# Designing a minibinder for a putative PTS system fructose-specific EIIA component from Nocardioides

Target sequence: MTDEQQPVTTPDLVDLHCEATDQSTVVDALLGLLEGAGRLRDADACRTDLMAREAIGSTVIPGGVAIPHARTAGVDVPTVAVLRLSEPVAWSAGAGPVDVVLGLFTPAGDSDGYLKLLAALTRSVVARLPRDLRDAGSAREAAAMVQRGVGKL

Starting binder: HNELERDRRRRRRRRRRRNRRDETEDEILDELDKKFDKMFKPFEEFFKKNEKGPPNNKPPKDPEDDTITIIDQLFFKLLQQLMEALQQ

Co-folded model of the target and the binder:
């Protein structure tokens, strides 16, 4: 009963003081959060699939947010990792700077869940989520904000 | 005495300006919400015809998986264009 429906974001998946300085180190930080929260099945798969998605079109949203995302065999449950960067990062050529990163990882083969989570997360990002995350005082607050935005399935 | 009144009036003006921004943002967010629903409804109907996607044996070359990648790309492009227009 207890572990059948895991939240997509927990406080362990949040870093509000991330010191990453470029896209590559942001990805390292995202994978580190997944590992520390017990969400990472295969780091190489996650990195490969995330970078493959980013290569077909930047996931930067105007207003300083990037949403790197992938369907990947590297996770077993849908997961959103949250980074608030201490300094804005140039994400890619012509894209950025960003100071809020929301990494979305969903299991391979869950196409319906993938699109629903992506839609819900982006809807929150165009609304108030980035402002609220910049003002968040704790990982618990930030995780609750994200979970409310995407947990409505 | 007069200084306290000016300070209270300045604080009221700042609060009123913040309240107007929030109300305007709520109206914009309501419009974005409707546009999201219209944008996603046809895709949601399309995926219901395929239930919850194909079996996991051969997903990479499944036409549904290619369609999902195209939808993802198109969705982000439209979203980025919308957000750029709203921030001008």
């Amino acid at each position: 009963m207890t572990d059948e429906q895991q939240p997509v974001t927990t406080p362990d998946l949040v870093d509000l003081h991330c010191e990453a300085t470029d896209q590559s180190t942001v990805v390292d930080a995202l994978l580190g959060l997944l590992e520390g929260a017990g969400r990472l099945r295969d780091a190489d798969a996650c990195r490969t699939d995330l970078m493959a998605r980013e290569a077909i079109g930047s996931t930067v949203i105007p207003g300083g947010v990037a949403i790197p995302h992938a369907r990947t065999a590297g996770v077993d449950v849908p997961t959103v990792a949250v980074l608030r960067l201490s300094e804005p990062v140039a994400w890619s050529a012509g894209a950025g700077p960003v100071d809020v990163v929301l990494g979305l990882f969903t299991p391979a083969g869950d196409s319906d869940g993938y699109l629903k989570l992506l839609a819900a997360l982006t809807r929150s990002v165009v609304a108030r989520l980035p402002r609220d995350l910049r003002d968040a005082g704790s990982a618990r607050e930030a995780a609750a904000m994200v979970q409310r935005g995407v947990g409505k399935l | 005495h007069n200084e306290l009144e000016r300070d209270r009036r300045r604080r009221r003006r700042r609060r009123r300006r913040r309240n107007r921004r929030d109300e305007t943002e709520d109206e914009i967010l309501d419009e974005l919400d409707k546009k999201f629903d219209k944008m996603f409804k046809p895709f949601e109907e399309f995926f219901k015809k395929n239930e919850k996607g194909p079996p996991n044996n051969k997903p990479p070359k499944d036409p549904e998986d290619d369609t999902i990648t195209i939808i993802d790309q198109l969705f982000f492009k439209l979203l980025q264009q919308l957000m750029e227009a709203l921030q001008q």

All structures and binding outcomes here are computed predictions; none was measured.

## Helix 2 opposite target His69

How would you rate the binder mutations F76E+Q87I against the starting design, our first baseline?

Result: Harmful, by prediction. Binder Phe76 lies against target Thr59, Ile61, Ile67, His69, Leu118 and Thr122, while Gln87 touches target Pro62. The mutant has no reliable pose. Burying a charge in that largely nonpolar patch is a plausible cause.

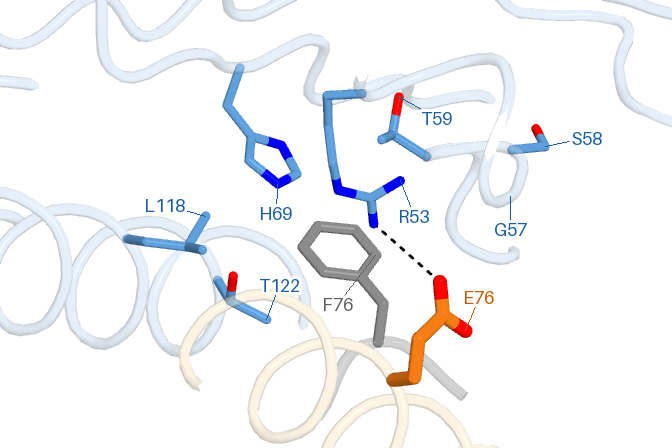
F76E near target Thr59, His69 and Leu118, with the old side chain gray, the new one orange and target residues blue. Here and below, any dashes link polar atoms that lie close in one sampled model; the text goes by what most predictions agree on, which may be fewer bonds.

Does D65Y+F76A improve binding to the target?

Result: No, a predicted regression. The mutations remove Asp65's salt bridge to target Arg71 and nearly all of Phe76's side chain. Either loss could explain why the mutant cannot be placed confidently.

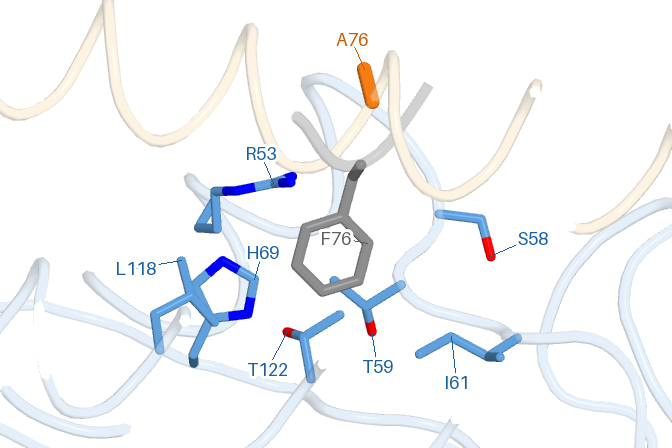
F76A beside target Thr59, Ile61, His69 and Leu118.

Would I68T+F76M help or hurt the interaction?

Result: Help, as modelled. Thr68 keeps isoleucine's contacts with target Arg71, Ser111, Tyr114 and Leu115, and adds a hydrogen bond to Ser111. Met76 still reaches target Thr59, His69 and Leu118, suggesting that a flexible nonpolar chain can replace the ring. This pair becomes the baseline.

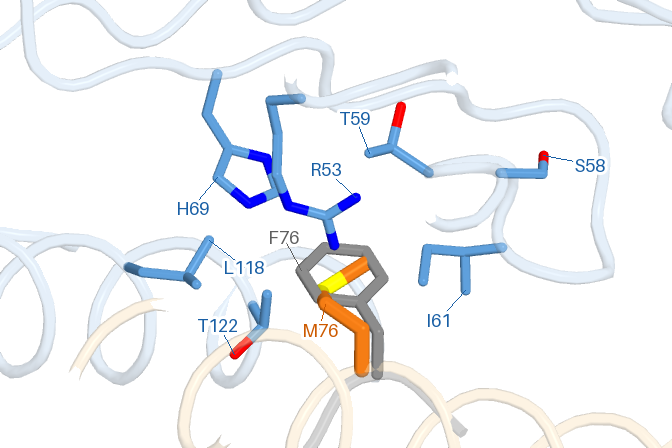
F76M beside target Thr59, His69 and Leu118.

## The patches around target Arg123, Pro62 and Arg53

How does R18P+F36Q rate as a modification?

Result: Most likely harmful to predicted binding. Phe36 rests on target Ala119, Thr122 and Arg123, whereas Arg18 has no lasting contact. No dependable pose emerges. Proline may disrupt helix 1, so the glutamine need not be responsible.

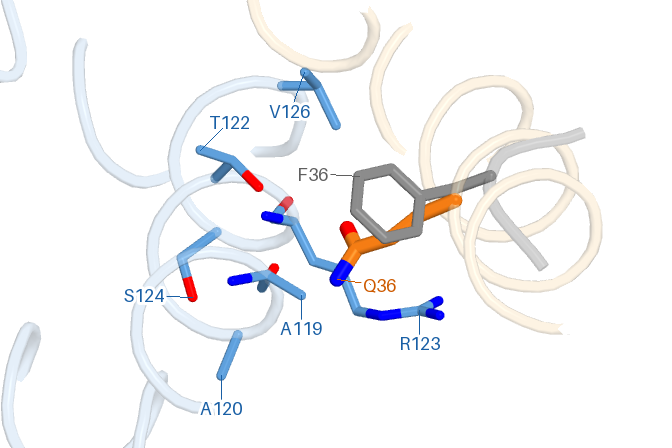
F36Q, overlaid on the earlier pose, near target Ala119, Thr122 and Arg123.

Is D33E+M76Y an improvement?

Result: No, a large predicted regression, with no trustworthy pose. Glu33 keeps the charge that pairs with target Arg123 but lengthens its reach. Tyr76 brings a rigid ring and a hydroxyl to methionine's place by target Thr59, His69 and Leu118. Since phenylalanine fits there, the hydroxyl may be awkward, though Glu33 could also contribute.

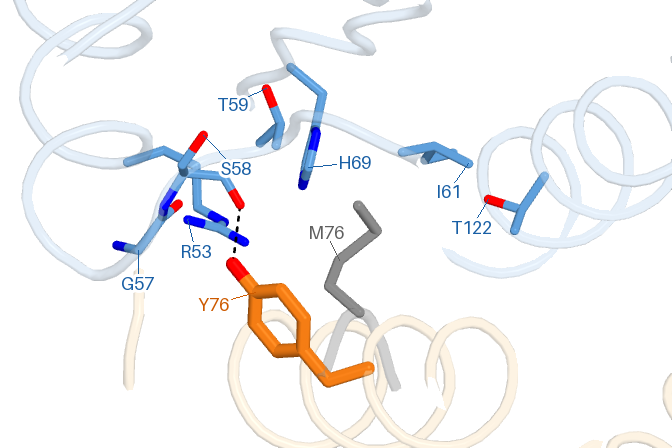
M76Y near target Thr59, Ile61 and His69.

Would K61Q+M83R help or hurt?

Result: Hurt, and badly, the prediction says. Binder Lys61 has no steady partner, but Met83 sits on target Pro62 and Val126. Arginine's charge probably suits that greasy surface poorly, and the mutant finds no convincing pose.

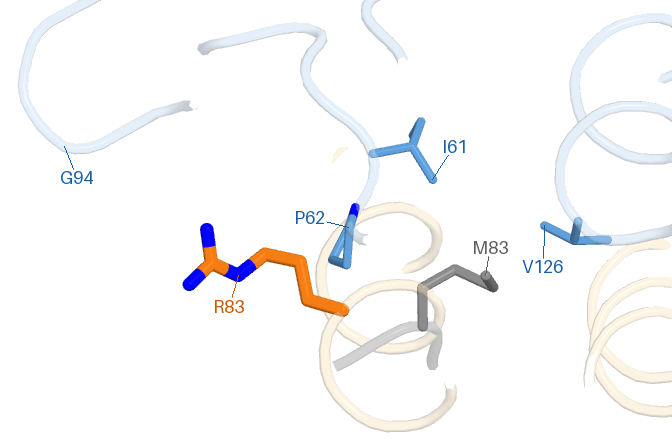
M83R, overlaid on the earlier pose, near target Ile61, Pro62 and Val126.

What rating would you give L29K+D72Y?

Result: Very harmful, by computation. Leu29 lies against target Ala127 and Arg128, where lysine might be repelled. Asp72 forms a salt bridge with target Arg53 and hydrogen bonds with His69 and Tyr114, a network tyrosine is unlikely to reproduce. The mutant's placement is uncertain.

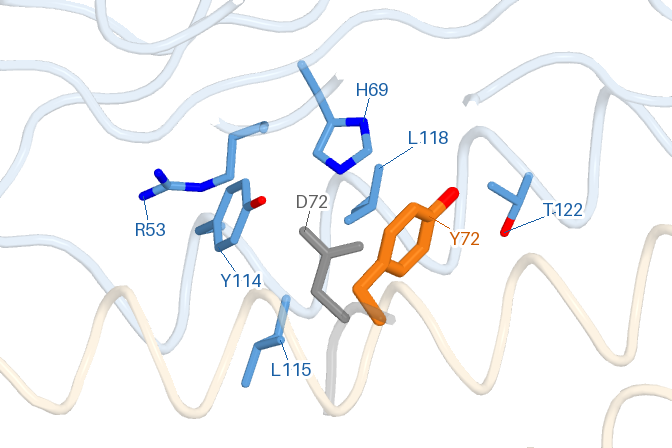
D72Y among target Arg53, His69 and Tyr114.

Does D33E+F36W+D72M bind the target better?

Result: No, it is predicted to bind far worse, without a reliable pose. Methionine cannot replace Asp72's salt bridge, which may explain much of this. The longer Glu33 and bulkier Trp36, both at positions facing target Arg123, cannot be excluded as causes.

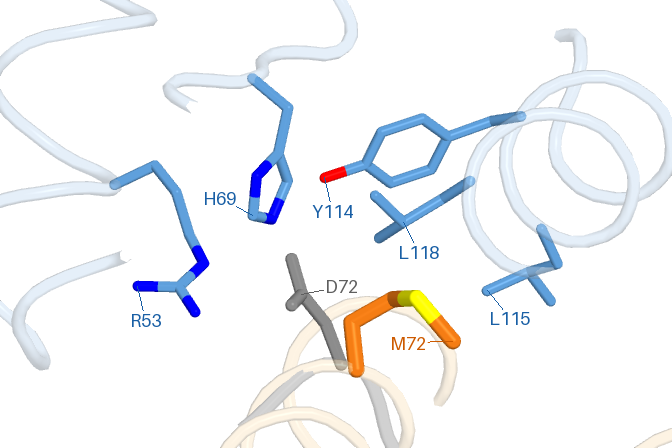
D72M among target Arg53, His69 and Tyr114.

Would R18A+D62S+D72E help or hurt the interaction?

Result: Neither, really, in the model. Binder positions 18 and 62 have no stable contacts before or after. Glu72 retains the links to target Arg53 and His69 and touches Leu118, but loses the hydrogen bond to Tyr114. Keeping the carboxylate seems to preserve the essentials. The baseline stays.

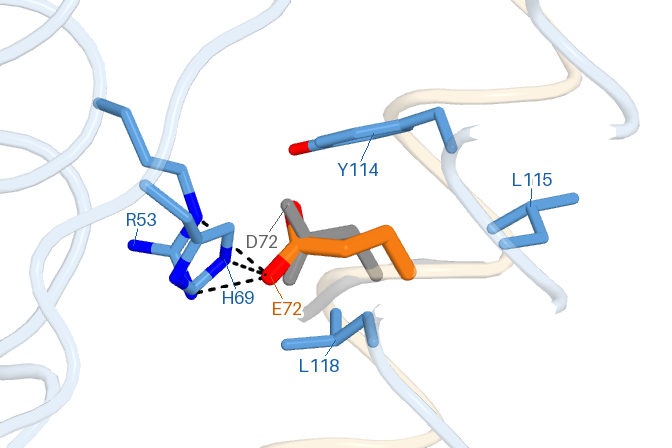
D72E beside target Arg53, His69, Tyr114 and Leu118.

## Helix 1 and the edges of the interface

How would you rate D22S+E51Y+E84M?

Result: Harmful, according to the prediction. Tyr51 removes a like charge near target Asp112 but gains no contact, and Met84 only grazes target Pro62, as glutamate did. Ser22 gives up a salt bridge to target Arg128, and binder Glu25 loses one to target Arg131. Those losses probably outweigh any relief.

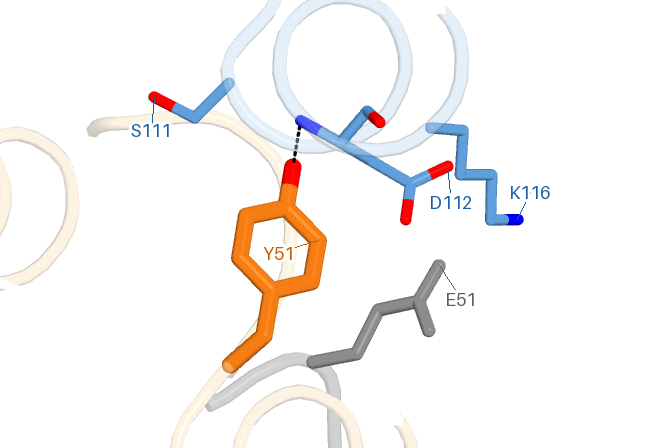
E51Y near target Ser111, Asp112 and Lys116.

Does D33N+D37S+M83Y represent an improvement?

Result: No, a computed regression, and its pose is doubtful. Asp33 and Asp37 both pair with target Arg123, and both replacements are uncharged. Tyrosine may also fit poorly where Met83 meets target Pro62 and Val126.

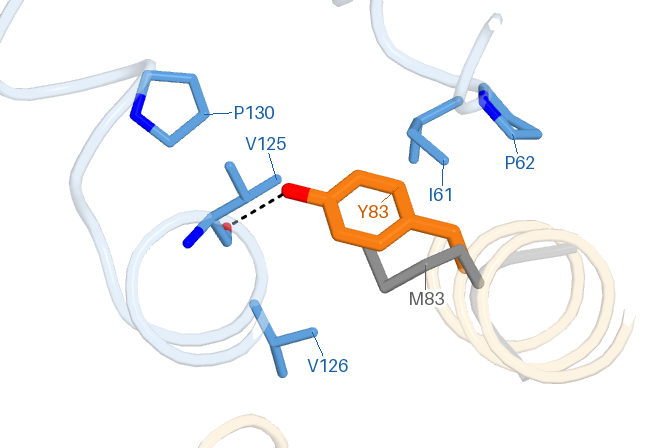
M83Y near target Ile61, Pro62 and Val126.

Would F36Q+E64I+Q73L help or hurt?

Result: Help, by prediction. Gln36 stays against target Ala119 and trades the ring's other packing for a hydrogen bond to Thr122. Leu73 keeps contact with target Ile56 but loses the hydrogen bond to its backbone, and Ile64 brushes target Ser111. Binder Leu29 and Leu32 gain contact with target Arg123 as Asp37's salt bridge disappears.

These mutations join the baseline together. Gln36 is evidently acceptable here, which points toward proline as the earlier problem.

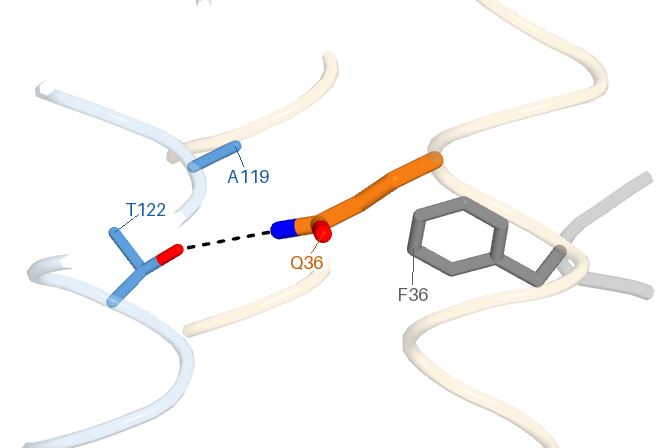
F36Q near target Ala119 and Thr122, with the old binder overlaid on the new pose.

How does D72I+F75L+E84V rate?

Result: Very harmful, as computed, with no credible pose. Ile72 removes the carboxylate facing target Arg53, a change shared with the other poorly rated mutants at this position. Shrinking Phe75 against target Leu115, Leu118 and Ala119, or changing Glu84 beside Pro62, may add to the damage.

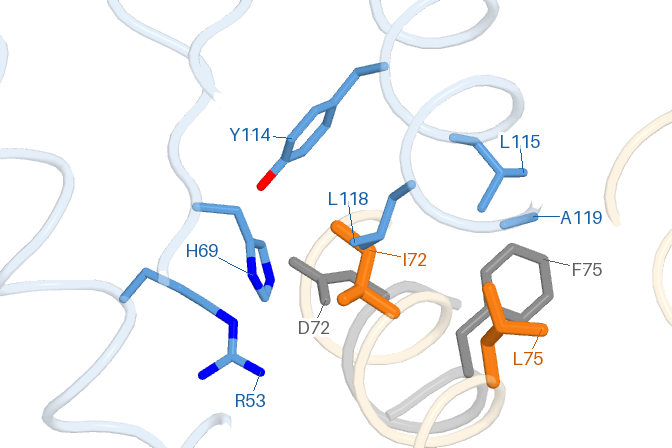
D72I and F75L near target Arg53, His69, Leu115 and Leu118.

## Around target Val126 and Asp112

Does E25L+M83V improve binding?

Result: No, a predicted regression. Glu25 has no steady contact in this baseline, and Leu25 only skims target Val126 and Ala127. Val83 keeps target Ile61 and Pro62 but loses Val125 and Val126, suggesting that methionine's length matters. Binder Gln36 also loses its hydrogen bond to target Thr122.

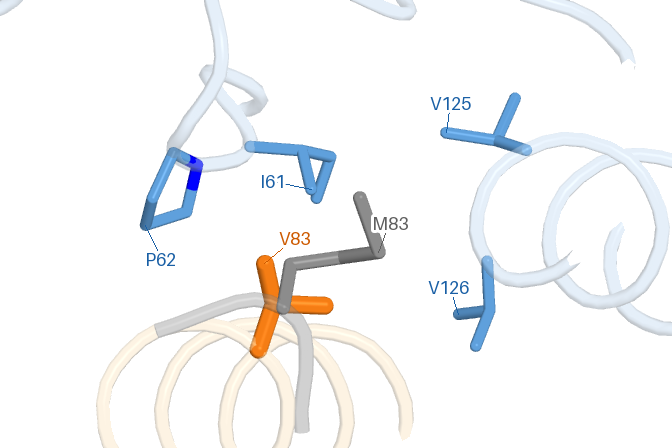
M83V near target Ile61, Pro62, Val125 and Val126.

Would L32M+F46Q+F47K help or hurt?

Result: Help, the model suggests. Met32 keeps leucine's contacts with target Arg123 and Val126 and extends to Thr122. Neither replaced phenylalanine has a lasting contact in this baseline. Gln46 makes none either, but Lys47 forms a salt bridge with target Asp112, and binder Phe43 settles against target Ser111, Asp112 and Leu115. Added packing and charge pairing may both contribute, and all three mutations carry forward.

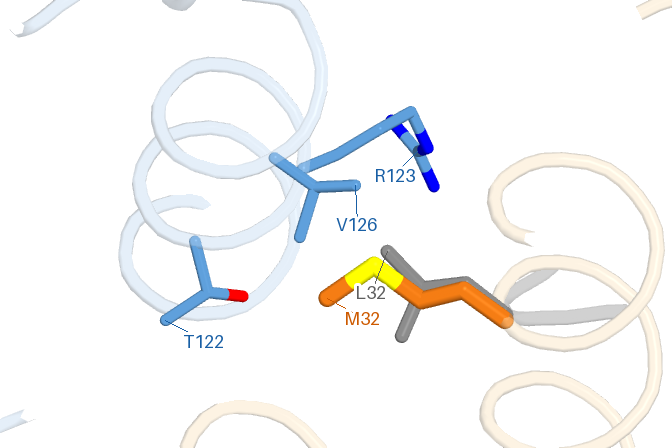
L32M beside target Thr122, Arg123 and Val126.

How would you rate E25L+L79A?

Result: Beneficial, by prediction, and both mutations are kept. Glu25, which pairs with target Arg128 in this baseline, gives way to a leucine that rests on Val126 and Arg128. Ala79 keeps target Thr122 but loses Ile61 and Val125, while binder Met76 and Met83 gain contact with target Ile61. The smaller side chain may let its neighbours move closer, although neither mutation is tested alone.

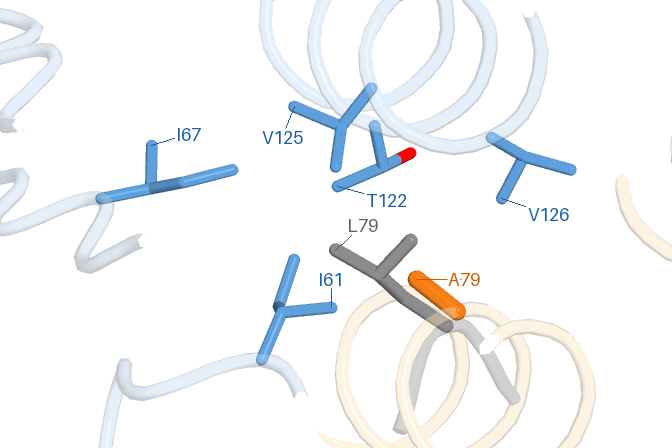
L79A near target Ile61, Thr122 and Val125.

## What this target wants from a binder

That last mutant is the best overall, with a confidently modelled interface and predicted binding far better than the start.

Final binder: HNELERDRRRRRRRRRRRNRRDETLDEILDEMDKKQDKMFKPFEEQKKKNEKGPPNNKPPKDPIDDTTTIIDLLFMKLAQQLMEALQQ

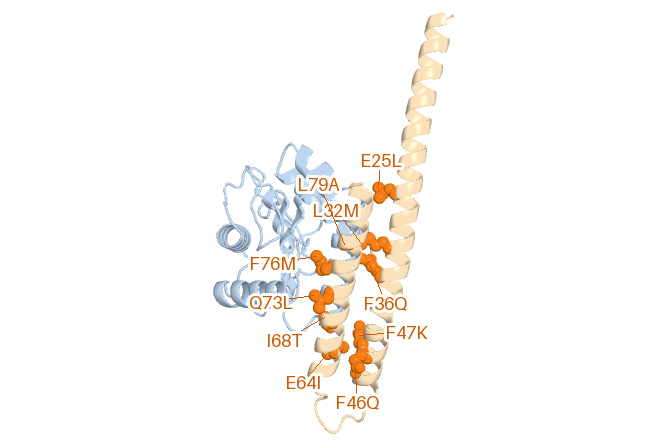
The final complex, target pale blue and binder pale orange, with side chains that differ from the start as orange spheres.

The predictions favor an acid at binder position 72, facing target Arg53 and His69, and flexible nonpolar methionines at 76 and 83, against the target's Thr59–Pro62 loop. Nonpolar binder residues at 25, 29, 32, 40, 43 and 75 cover the target from Ser111 to Arg128, with Leu73 on target Ile56 and room for a small residue at 79.

The favored polar residues have specific partners. Binder Thr68, Gln36 and Gln80 hydrogen-bond to target Ser111, Thr122 and the loop backbone, respectively. Binder Asp33, Lys47 and Asp65 pair with target Arg123, Asp112 and Arg71.

The predictions argue against losing the acid at 72, placing glutamate, alanine or tyrosine at 76, placing arginine, tyrosine or valine at 83, and putting proline in helix 1. Because every mutant combines mutations, each of these single-position preferences remains an inference.